Biochemist: The target is a MarR family winged helix-turn-helix transcriptional regulator from Burkholderia, perhaps just one domain of it. The binder is a 63-residue minibinder.
Target sequence: MPAHVHGLTSARWQVLGAIAMATEAPSIPQIADAMGITRQAVLKQINVLTGDGLVDALPNPAHKRSPLYALTPRGEAAYQAVVGQWQQHVREIAGNFSSADLDAAIRVLS
Starting binder sequence: PKFSLEALSLLFQIRREARASGDQTARDLGEIIFSPFYEHGESPARLERILRELRRAIRRRAQ

Computed backbone of the complex, before any changes:
């Protein structure tokens, strides 16, 4: 079984990825809004990620009951490993996909 | 590369819509939209524009 799809489809990976890709450490409501899922679903994944040592809660000066979340060094390493798997998956689907290829794909889908 | 929460929301919405599509090409494209930006240095502003156009195209095919 190709390993490249396992991390991309799990809710855990998607939450980890949202934190990793955000320009500023997000709160649970912000992650939930971005992902289009419930805050309860995000909290469940945050608890797992925190327990695994992949994310840390940070103080939120603007809202004490709504912590911000950031990757730990272990979390960053885990994210980079999943990015590598994702890049392999992309190459298998589309080869060396470029912005010109993306523009062409948009025309086909129109 | 880092994205605003607004851009991440758009990305996740496109992936959800692509996965719900009956078109395998749309599903595949929804999974691969980051690769050009890791390998080819695309700007965040250009990425956001491309993602919005892909979302519009996916929605038209689903109608």
């Amino acid at each position: 079984m190709p390993a490249h799809v396992h991390g991309l489809t799990s809710a855990r990976w998607q939450v980890l990825g949202a934190i990793a890709m955000a320009t500023e450490a997000p709160s649970i409501p912000q992650i939930a809004d971005a992902m289009g899922i419930t805050r309860q679903a995000v909290l469940k994944q945050i608890n797992v990620l925190t327990g695994d040592g992949l994310v840390d809660a940070l103080p939120n000066p603007a809202h004490k009951r709504s912590p911000l979340y950031a990757l730990t060094p272990r979390g960053e390493a885990a994210y980079q490993a999943v990015v590598g798997q994702w890049q392999q998956h992309v190459r298998e689907i589309a080869g060396n996909f470029s912005s010109a290829d993306l523009d062409a794909a948009i025309r086909v889908l129109s | 590369p880092k994205f605003s929460l607004e851009a991440l929301s758009l990305l996740f919405q496109i992936r959800r819509e692509a996965r719900a599509s009956g078109d395998q090409t749309a599903r595949d494209l929804g999974e691969i939209i980051f690769s050009p930006f890791y390998e080819h240095g695309e700007s965040p502003a250009r990425l956001e524009r491309i993602l919005r156009e892909l979302r519009r195209a996916i929605r038209r095919r689903a109608q």
What does the site look like?

Structural biologist: It is mostly helical and largely apolar. Target residues Ala18, Met21, Val90, Ile93, Ala94 and Leu109 offer greasy surface, while Gln14, Gln30, Asp33, Trp86 and Gln87 add polar or charged features. The starting binder can't be placed on it with confidence, so its contacts are unknown. Structures and outcomes here are all computed; nobody has measured binding.

Biochemist: Consider p.Leu8Trp in binder helix 1, p.Ile32Val in helix 2 and p.Glu53Val in helix 3, made together on the starting design. Their old contacts are unknown. Do they raise, lower or preserve predicted binding to the target?

Structural biologist: Together they lower it, by prediction, so the starting design remains the best design so far. The new side chains have no reliable placement either. Tryptophan is much bulkier than leucine, and the valine at 53 removes a negative charge, but the trial can't say which mutation does the harm.

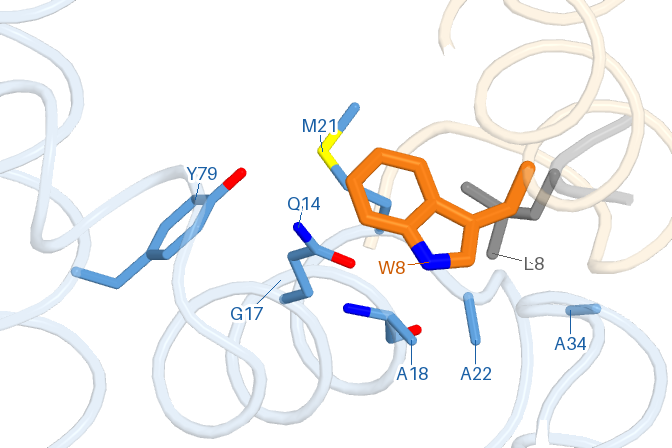
Close-up of p.Leu8Trp, old side chain gray and new one orange, with target residues including Ala18, Met21 and Tyr79 in blue. In every panel, a dashed line is a polar contact in that particular model; the description keeps to bonds found in a majority of the models.

Biochemist: Phe3 sits in the loop before helix 1, again with no dependable contacts. How would p.Phe3Trp change the predicted interaction with the target?

Structural biologist: It likely wouldn't change it, so the mutation is not carried forward. Trp3 can't be placed reliably. One large aromatic replaces another, which may be why little shifts.

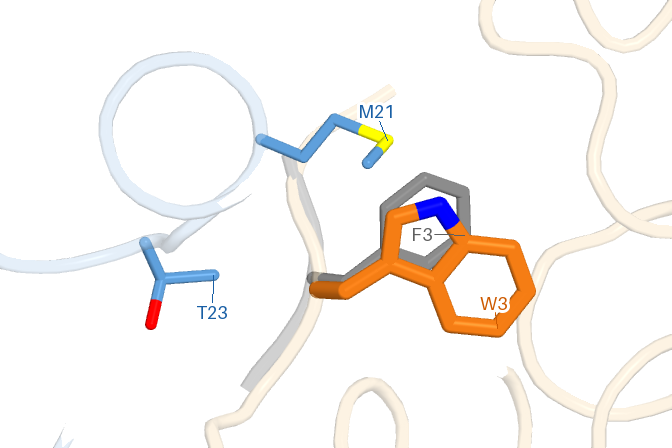
Close-up of p.Phe3Trp beside target residues Met21 and Thr23.

Biochemist: Glu42 is in the loop between helices 2 and 3, its surroundings equally uncertain. If we introduced p.Glu42Ala, should we expect the binder to improve?

Structural biologist: No, expect no meaningful change; the best design so far keeps Glu42. The mutation removes a negative charge, but without a trustworthy model of the interface, the contacts can't explain the result.

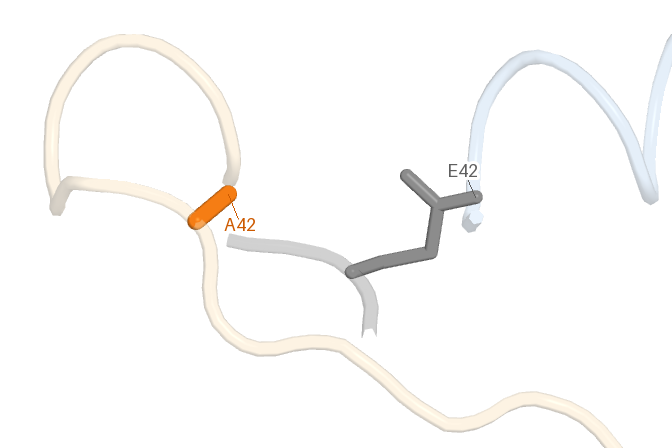
Close-up of p.Glu42Ala, with the old binder laid onto the new pose and no target residue close enough to be drawn.

Biochemist: Next is Ala57 in helix 3, also without reliable contacts. Predict the direction in which p.Ala57Trp shifts affinity for the target.

Structural biologist: Neither direction; affinity is likely unchanged, and Ala57 stays. Tryptophan adds a great deal of apolar surface, yet the model doesn't show with any confidence where it goes.

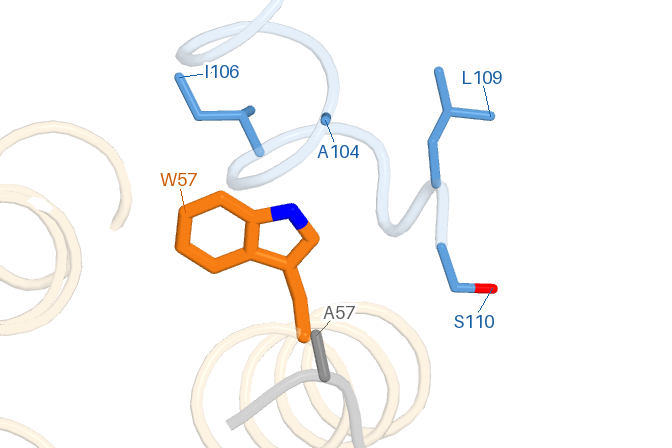
Close-up of p.Ala57Trp near target residues Ala104, Ile106, Leu109 and Ser110.

Biochemist: Ser9 is a small polar residue in helix 1, its contacts still unknown. Is it true that p.Ser9Lys would leave predicted binding unaffected?

Structural biologist: No, binding would be expected to rise, and Lys9 joins the best design so far. The binder now has a confident modelled pose, in which Lys9 lies against the target's Asp33 and Ala34 and forms a salt bridge with Asp33. The likely reason is charge: lysine is positive and aspartate negative.

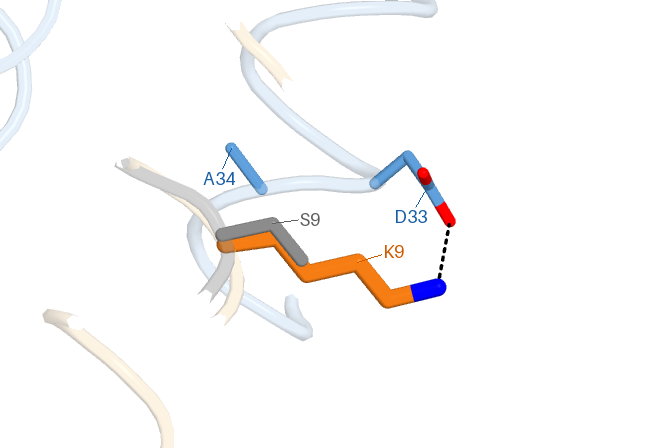
Close-up of p.Ser9Lys beside target residues Asp33 and Ala34.

Biochemist: With a pose to read, Leu8 touches the target's Ala18 and Met21. Consider p.Leu8Ile. Does it raise, lower or preserve predicted binding?

Structural biologist: It preserves it, as far as the predictions can tell, and Leu8 is kept. Ile8 holds both contacts and adds target Ala22. The pose shifts: binder Ile32 gains target Ala94, while Phe3 loses Met21. Leucine and isoleucine are similar in size and equally apolar, which probably accounts for the tie.

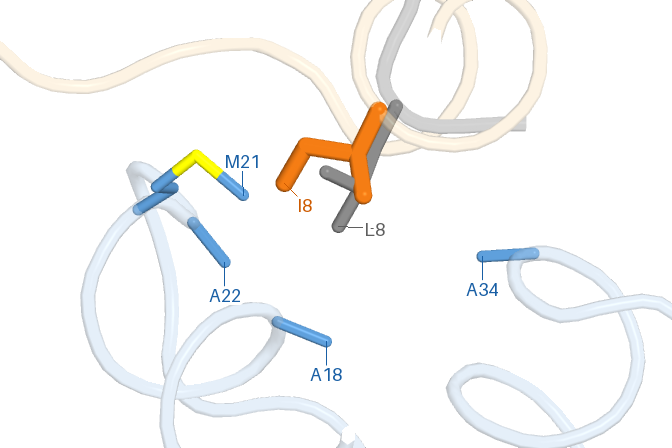
Close-up of p.Leu8Ile beside target residues Ala18, Met21, Ala22 and Ala34.

Biochemist: Back to Lys9, with its salt bridge to target Asp33. How would p.Lys9Leu change the predicted interaction?

Structural biologist: It would weaken it, by a large margin, so Lys9 stays. The confident pose is lost as well. Leucine is apolar and can't pair with Asp33's charge, the probable cause of the drop.

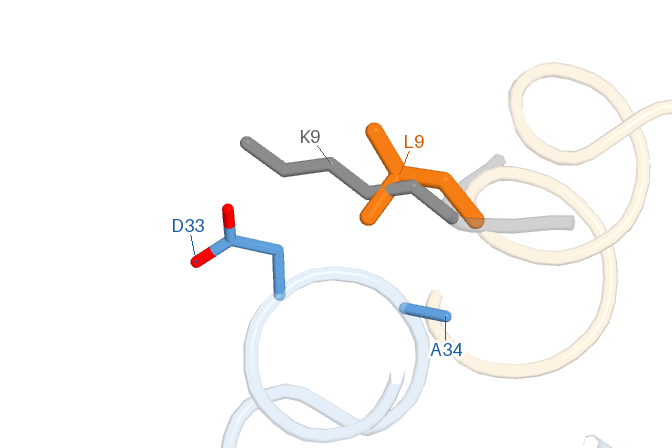
Close-up of p.Lys9Leu beside target residues Asp33 and Ala34.

Biochemist: Further along helix 1, Arg16's side chain hydrogen-bonds to the backbone of target Met35. If we introduced p.Arg16Leu, should we expect the binder to improve?

Structural biologist: No, expect no meaningful change; the best design so far retains Arg16. Leu16 makes no lasting contact with the target, and the pose moves. Leucine can't replace the hydrogen bond, but the prediction suggests that this bond contributes little overall.

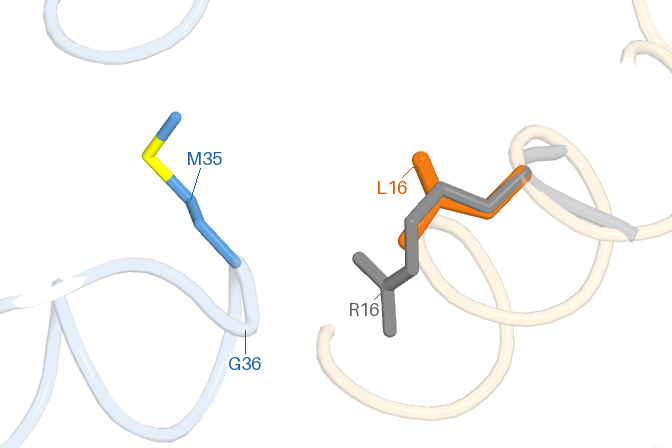
Close-up of p.Arg16Leu beside target residues Met35 and Gly36.

Biochemist: Its neighbor Arg15 hydrogen-bonds through its side chain to the backbone of the target's own Leu8. Predict the direction in which p.Arg15Gln shifts affinity.

Structural biologist: Neither direction; affinity is likely unchanged, and Arg15 remains. Gln15 hydrogen-bonds to target Gln14 instead. With the pose shifted, binder Arg19 gains target Thr9, while Phe34 loses Met21 and Ser35 loses Val90. One polar contact replacing another may help explain the balance.

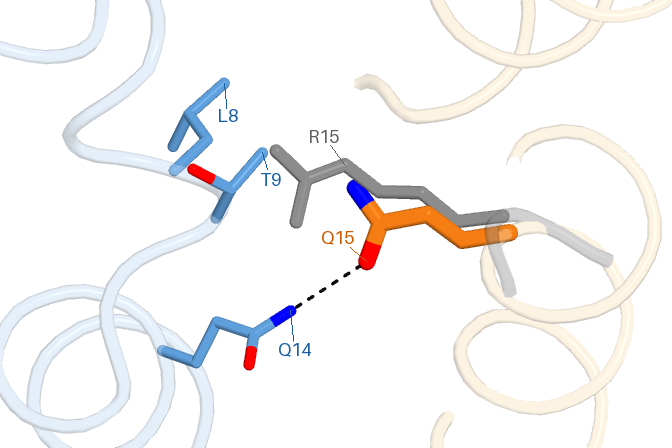
Close-up of p.Arg15Gln beside target residues Leu8, Thr9 and Gln14.

Biochemist: Pro36 is in helix 2 and makes no stable contact with the target. Is it true that p.Pro36Tyr would leave predicted binding unaffected?

Structural biologist: No, binding would be expected to rise, and by a lot. Tyr36 is carried forward alongside Lys9. It rests against target Phe97, Ser98, Ser99 and Leu102, and its side chain hydrogen-bonds to the backbone of Ser99. Elsewhere, Leu29 trades target Phe97 for Ile106 and Leu109, and Ser4's backbone bonds to Thr23. Tyrosine's larger aromatic surface probably helps, though the whole pose shifts too.

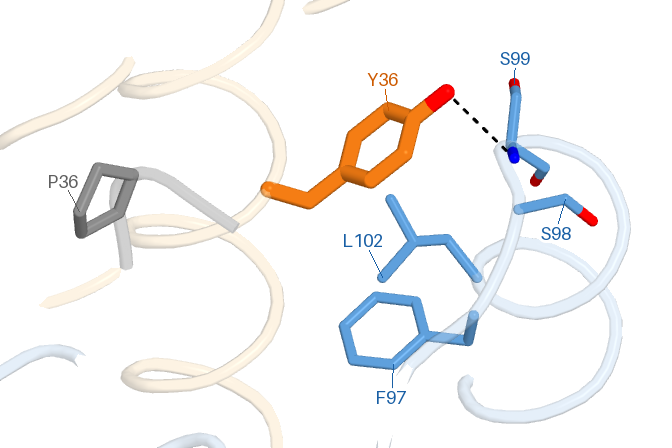
Close-up of p.Pro36Tyr, with the old binder laid onto the new pose, beside target residues Phe97, Ser98, Ser99 and Leu102.

Biochemist: Next door, Ser35 lies against target Trp86 and Val90. Consider p.Ser35Asn. Does it raise, lower or preserve predicted binding?

Structural biologist: It preserves it, on the model's estimate, so Ser35 stays for now. Asn35 keeps both contacts and adds a hydrogen bond to target Gln87. Binder Ile32 also gains Ile93, but Tyr36 loses Phe97, Ser98 and its bond to Ser99. Those losses may offset the gains.

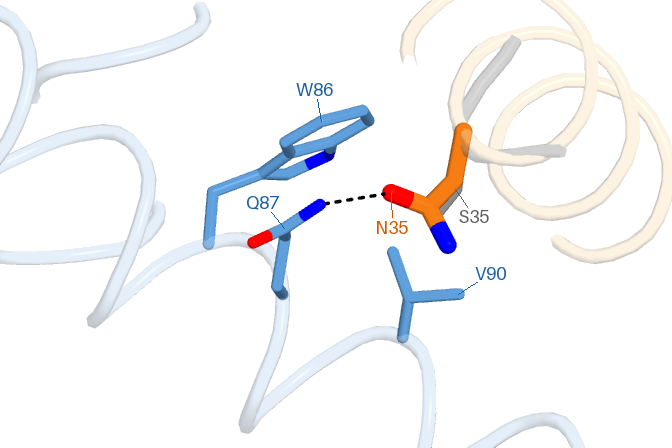
Close-up of p.Ser35Asn beside target residues Trp86, Gln87 and Val90.

Biochemist: In helix 3, Glu53 packs against target Ile106. How would p.Glu53Asp change the predicted interaction?

Structural biologist: It likely wouldn't change it; Glu53 is kept. Asp53 only grazes Ile106. The side chain is shorter but still negative, and the weakened contact seems to matter little.

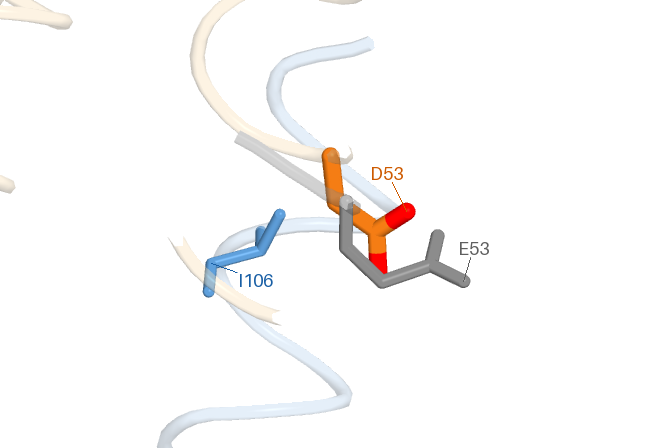
Close-up of p.Glu53Asp beside target residue Ile106.

Biochemist: Asp28, in helix 2, leans on target Ile93. If we introduced p.Asp28Asn, should we expect the binder to improve?

Structural biologist: No, expect no meaningful change, and Asp28 stays. Asn28 maintains the same contact. The two side chains are nearly the same size, and the lost charge had no charged partner in the model.

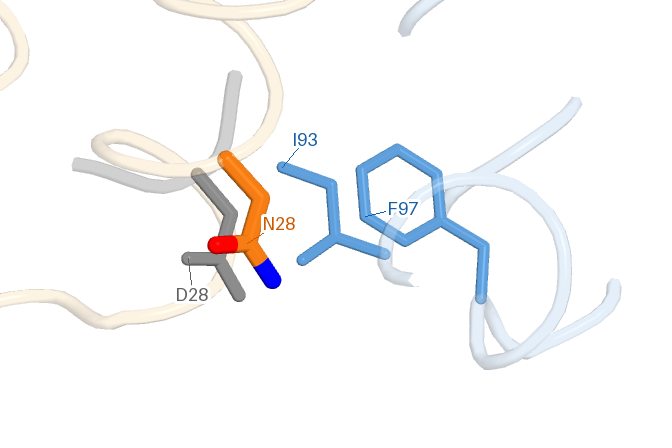
Close-up of p.Asp28Asn beside target residues Ile93 and Phe97.

Biochemist: Now three together: p.Leu8Ile, p.Ser35Asn and p.Ala57Met. Leu8 touches target Ala18, Met21 and Ala22; Ser35 touches Trp86 and Val90; Ala57 touches Leu109. Predict the direction in which the set shifts affinity.

Structural biologist: Neither direction; affinity is likely unchanged, and none of the three is adopted. Ile8 retains its contacts and Asn35 adds the Gln87 hydrogen bond, but Met57 has no steady partner. Elsewhere, gains such as binder Phe12 on target Gln14 come with losses such as Leu29 on Ile106. That mixture fits a tie, without isolating any one mutation's effect.

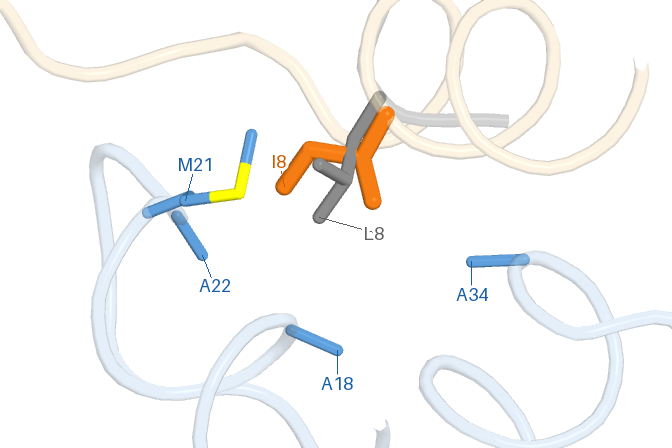
Close-up of p.Leu8Ile from this set, beside target residues Ala18, Met21, Ala22 and Ala34.

Biochemist: Return to Ser35, against target Trp86 and Val90. Is it true that p.Ser35Ala would leave predicted binding unaffected?

Structural biologist: Yes, essentially unaffected, so Ser35 remains. Ala35 keeps both contacts, although binder Tyr38 and Glu39 lose target Gln87. Serine, asparagine and alanine are all small enough to be accommodated here, it seems.

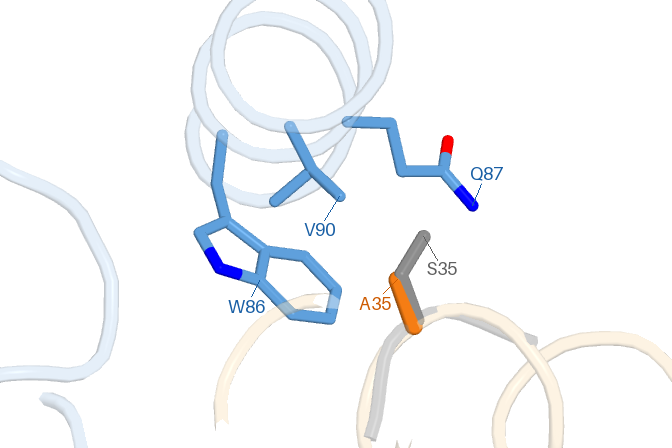
Close-up of p.Ser35Ala beside target residues Trp86, Gln87 and Val90.

Biochemist: Consider p.Leu8Ile, p.Arg27Tyr and p.Ser35Asn together. Leu8 and Ser35 have the contacts already described, while Arg27, in helix 2, has no steady one. Do they raise, lower or preserve predicted binding?

Structural biologist: Together they raise it, by prediction, and all three are carried forward. Ile8 keeps target Met21 and Ala22 but loses Ala18. Asn35 again adds the Gln87 bond, and binder Ile32 gains Ile93. Tyr27 still has no steady contact. p.Leu8Ile and p.Ser35Asn each made little difference alone in earlier backgrounds, but p.Arg27Tyr was never tried alone, so the credit can't be assigned. The contacts don't settle it.

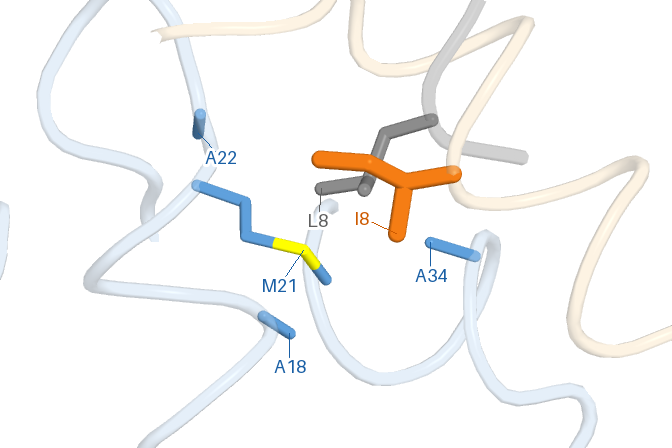
Close-up of p.Leu8Ile from this set, beside target residues Ala18, Met21, Ala22 and Ala34.

Biochemist: So which design finishes on top?

Structural biologist: This last one, carrying Ile8, Lys9, Tyr27, Asn35 and Tyr36. It is predicted to be far better than the start, and its modelled interface is confident.
Final binder sequence: PKFSLEAIKLLFQIRREARASGDQTAYDLGEIIFNYFYEHGESPARLERILRELRRAIRRRAQ

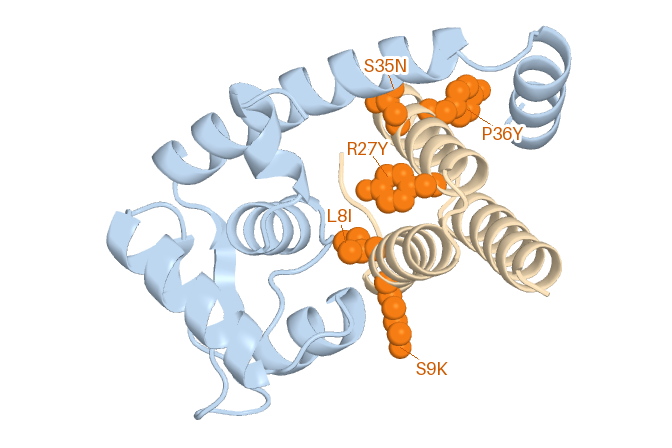
The whole final complex, target pale blue and binder pale orange, with the side chains that differ from the start as orange spheres.

Biochemist: What does this target want from a binder?

Structural biologist: The predictions favor a positive charge at binder position 9, facing target Asp33. Lysine outranked serine, and leucine there was far worse, so avoid an apolar side chain at that spot. At position 36 they favor tyrosine over proline by a wide margin. Its partners vary between models, and in the final one it rests on target Leu109, so its aromatic bulk looks more dependable than any single contact.

Around those two, the model relies on apolar side chains. Phe3 and Ile8 meet target Met21, Leu29 and Ile32 cover Phe97 and its neighbors, and Phe37 and Ile50 reach Leu109. At position 8, leucine and isoleucine look interchangeable. Tryptophan there was part of a losing set, which is a reason for caution rather than proof.

Position 35 tolerates serine, alanine or asparagine, and positions 15 and 16 tolerate loss of their arginines, at least one at a time. An extra hydrogen bond is therefore no guarantee of a better prediction. Tyr27 belongs to the best set, but its own contribution remains open.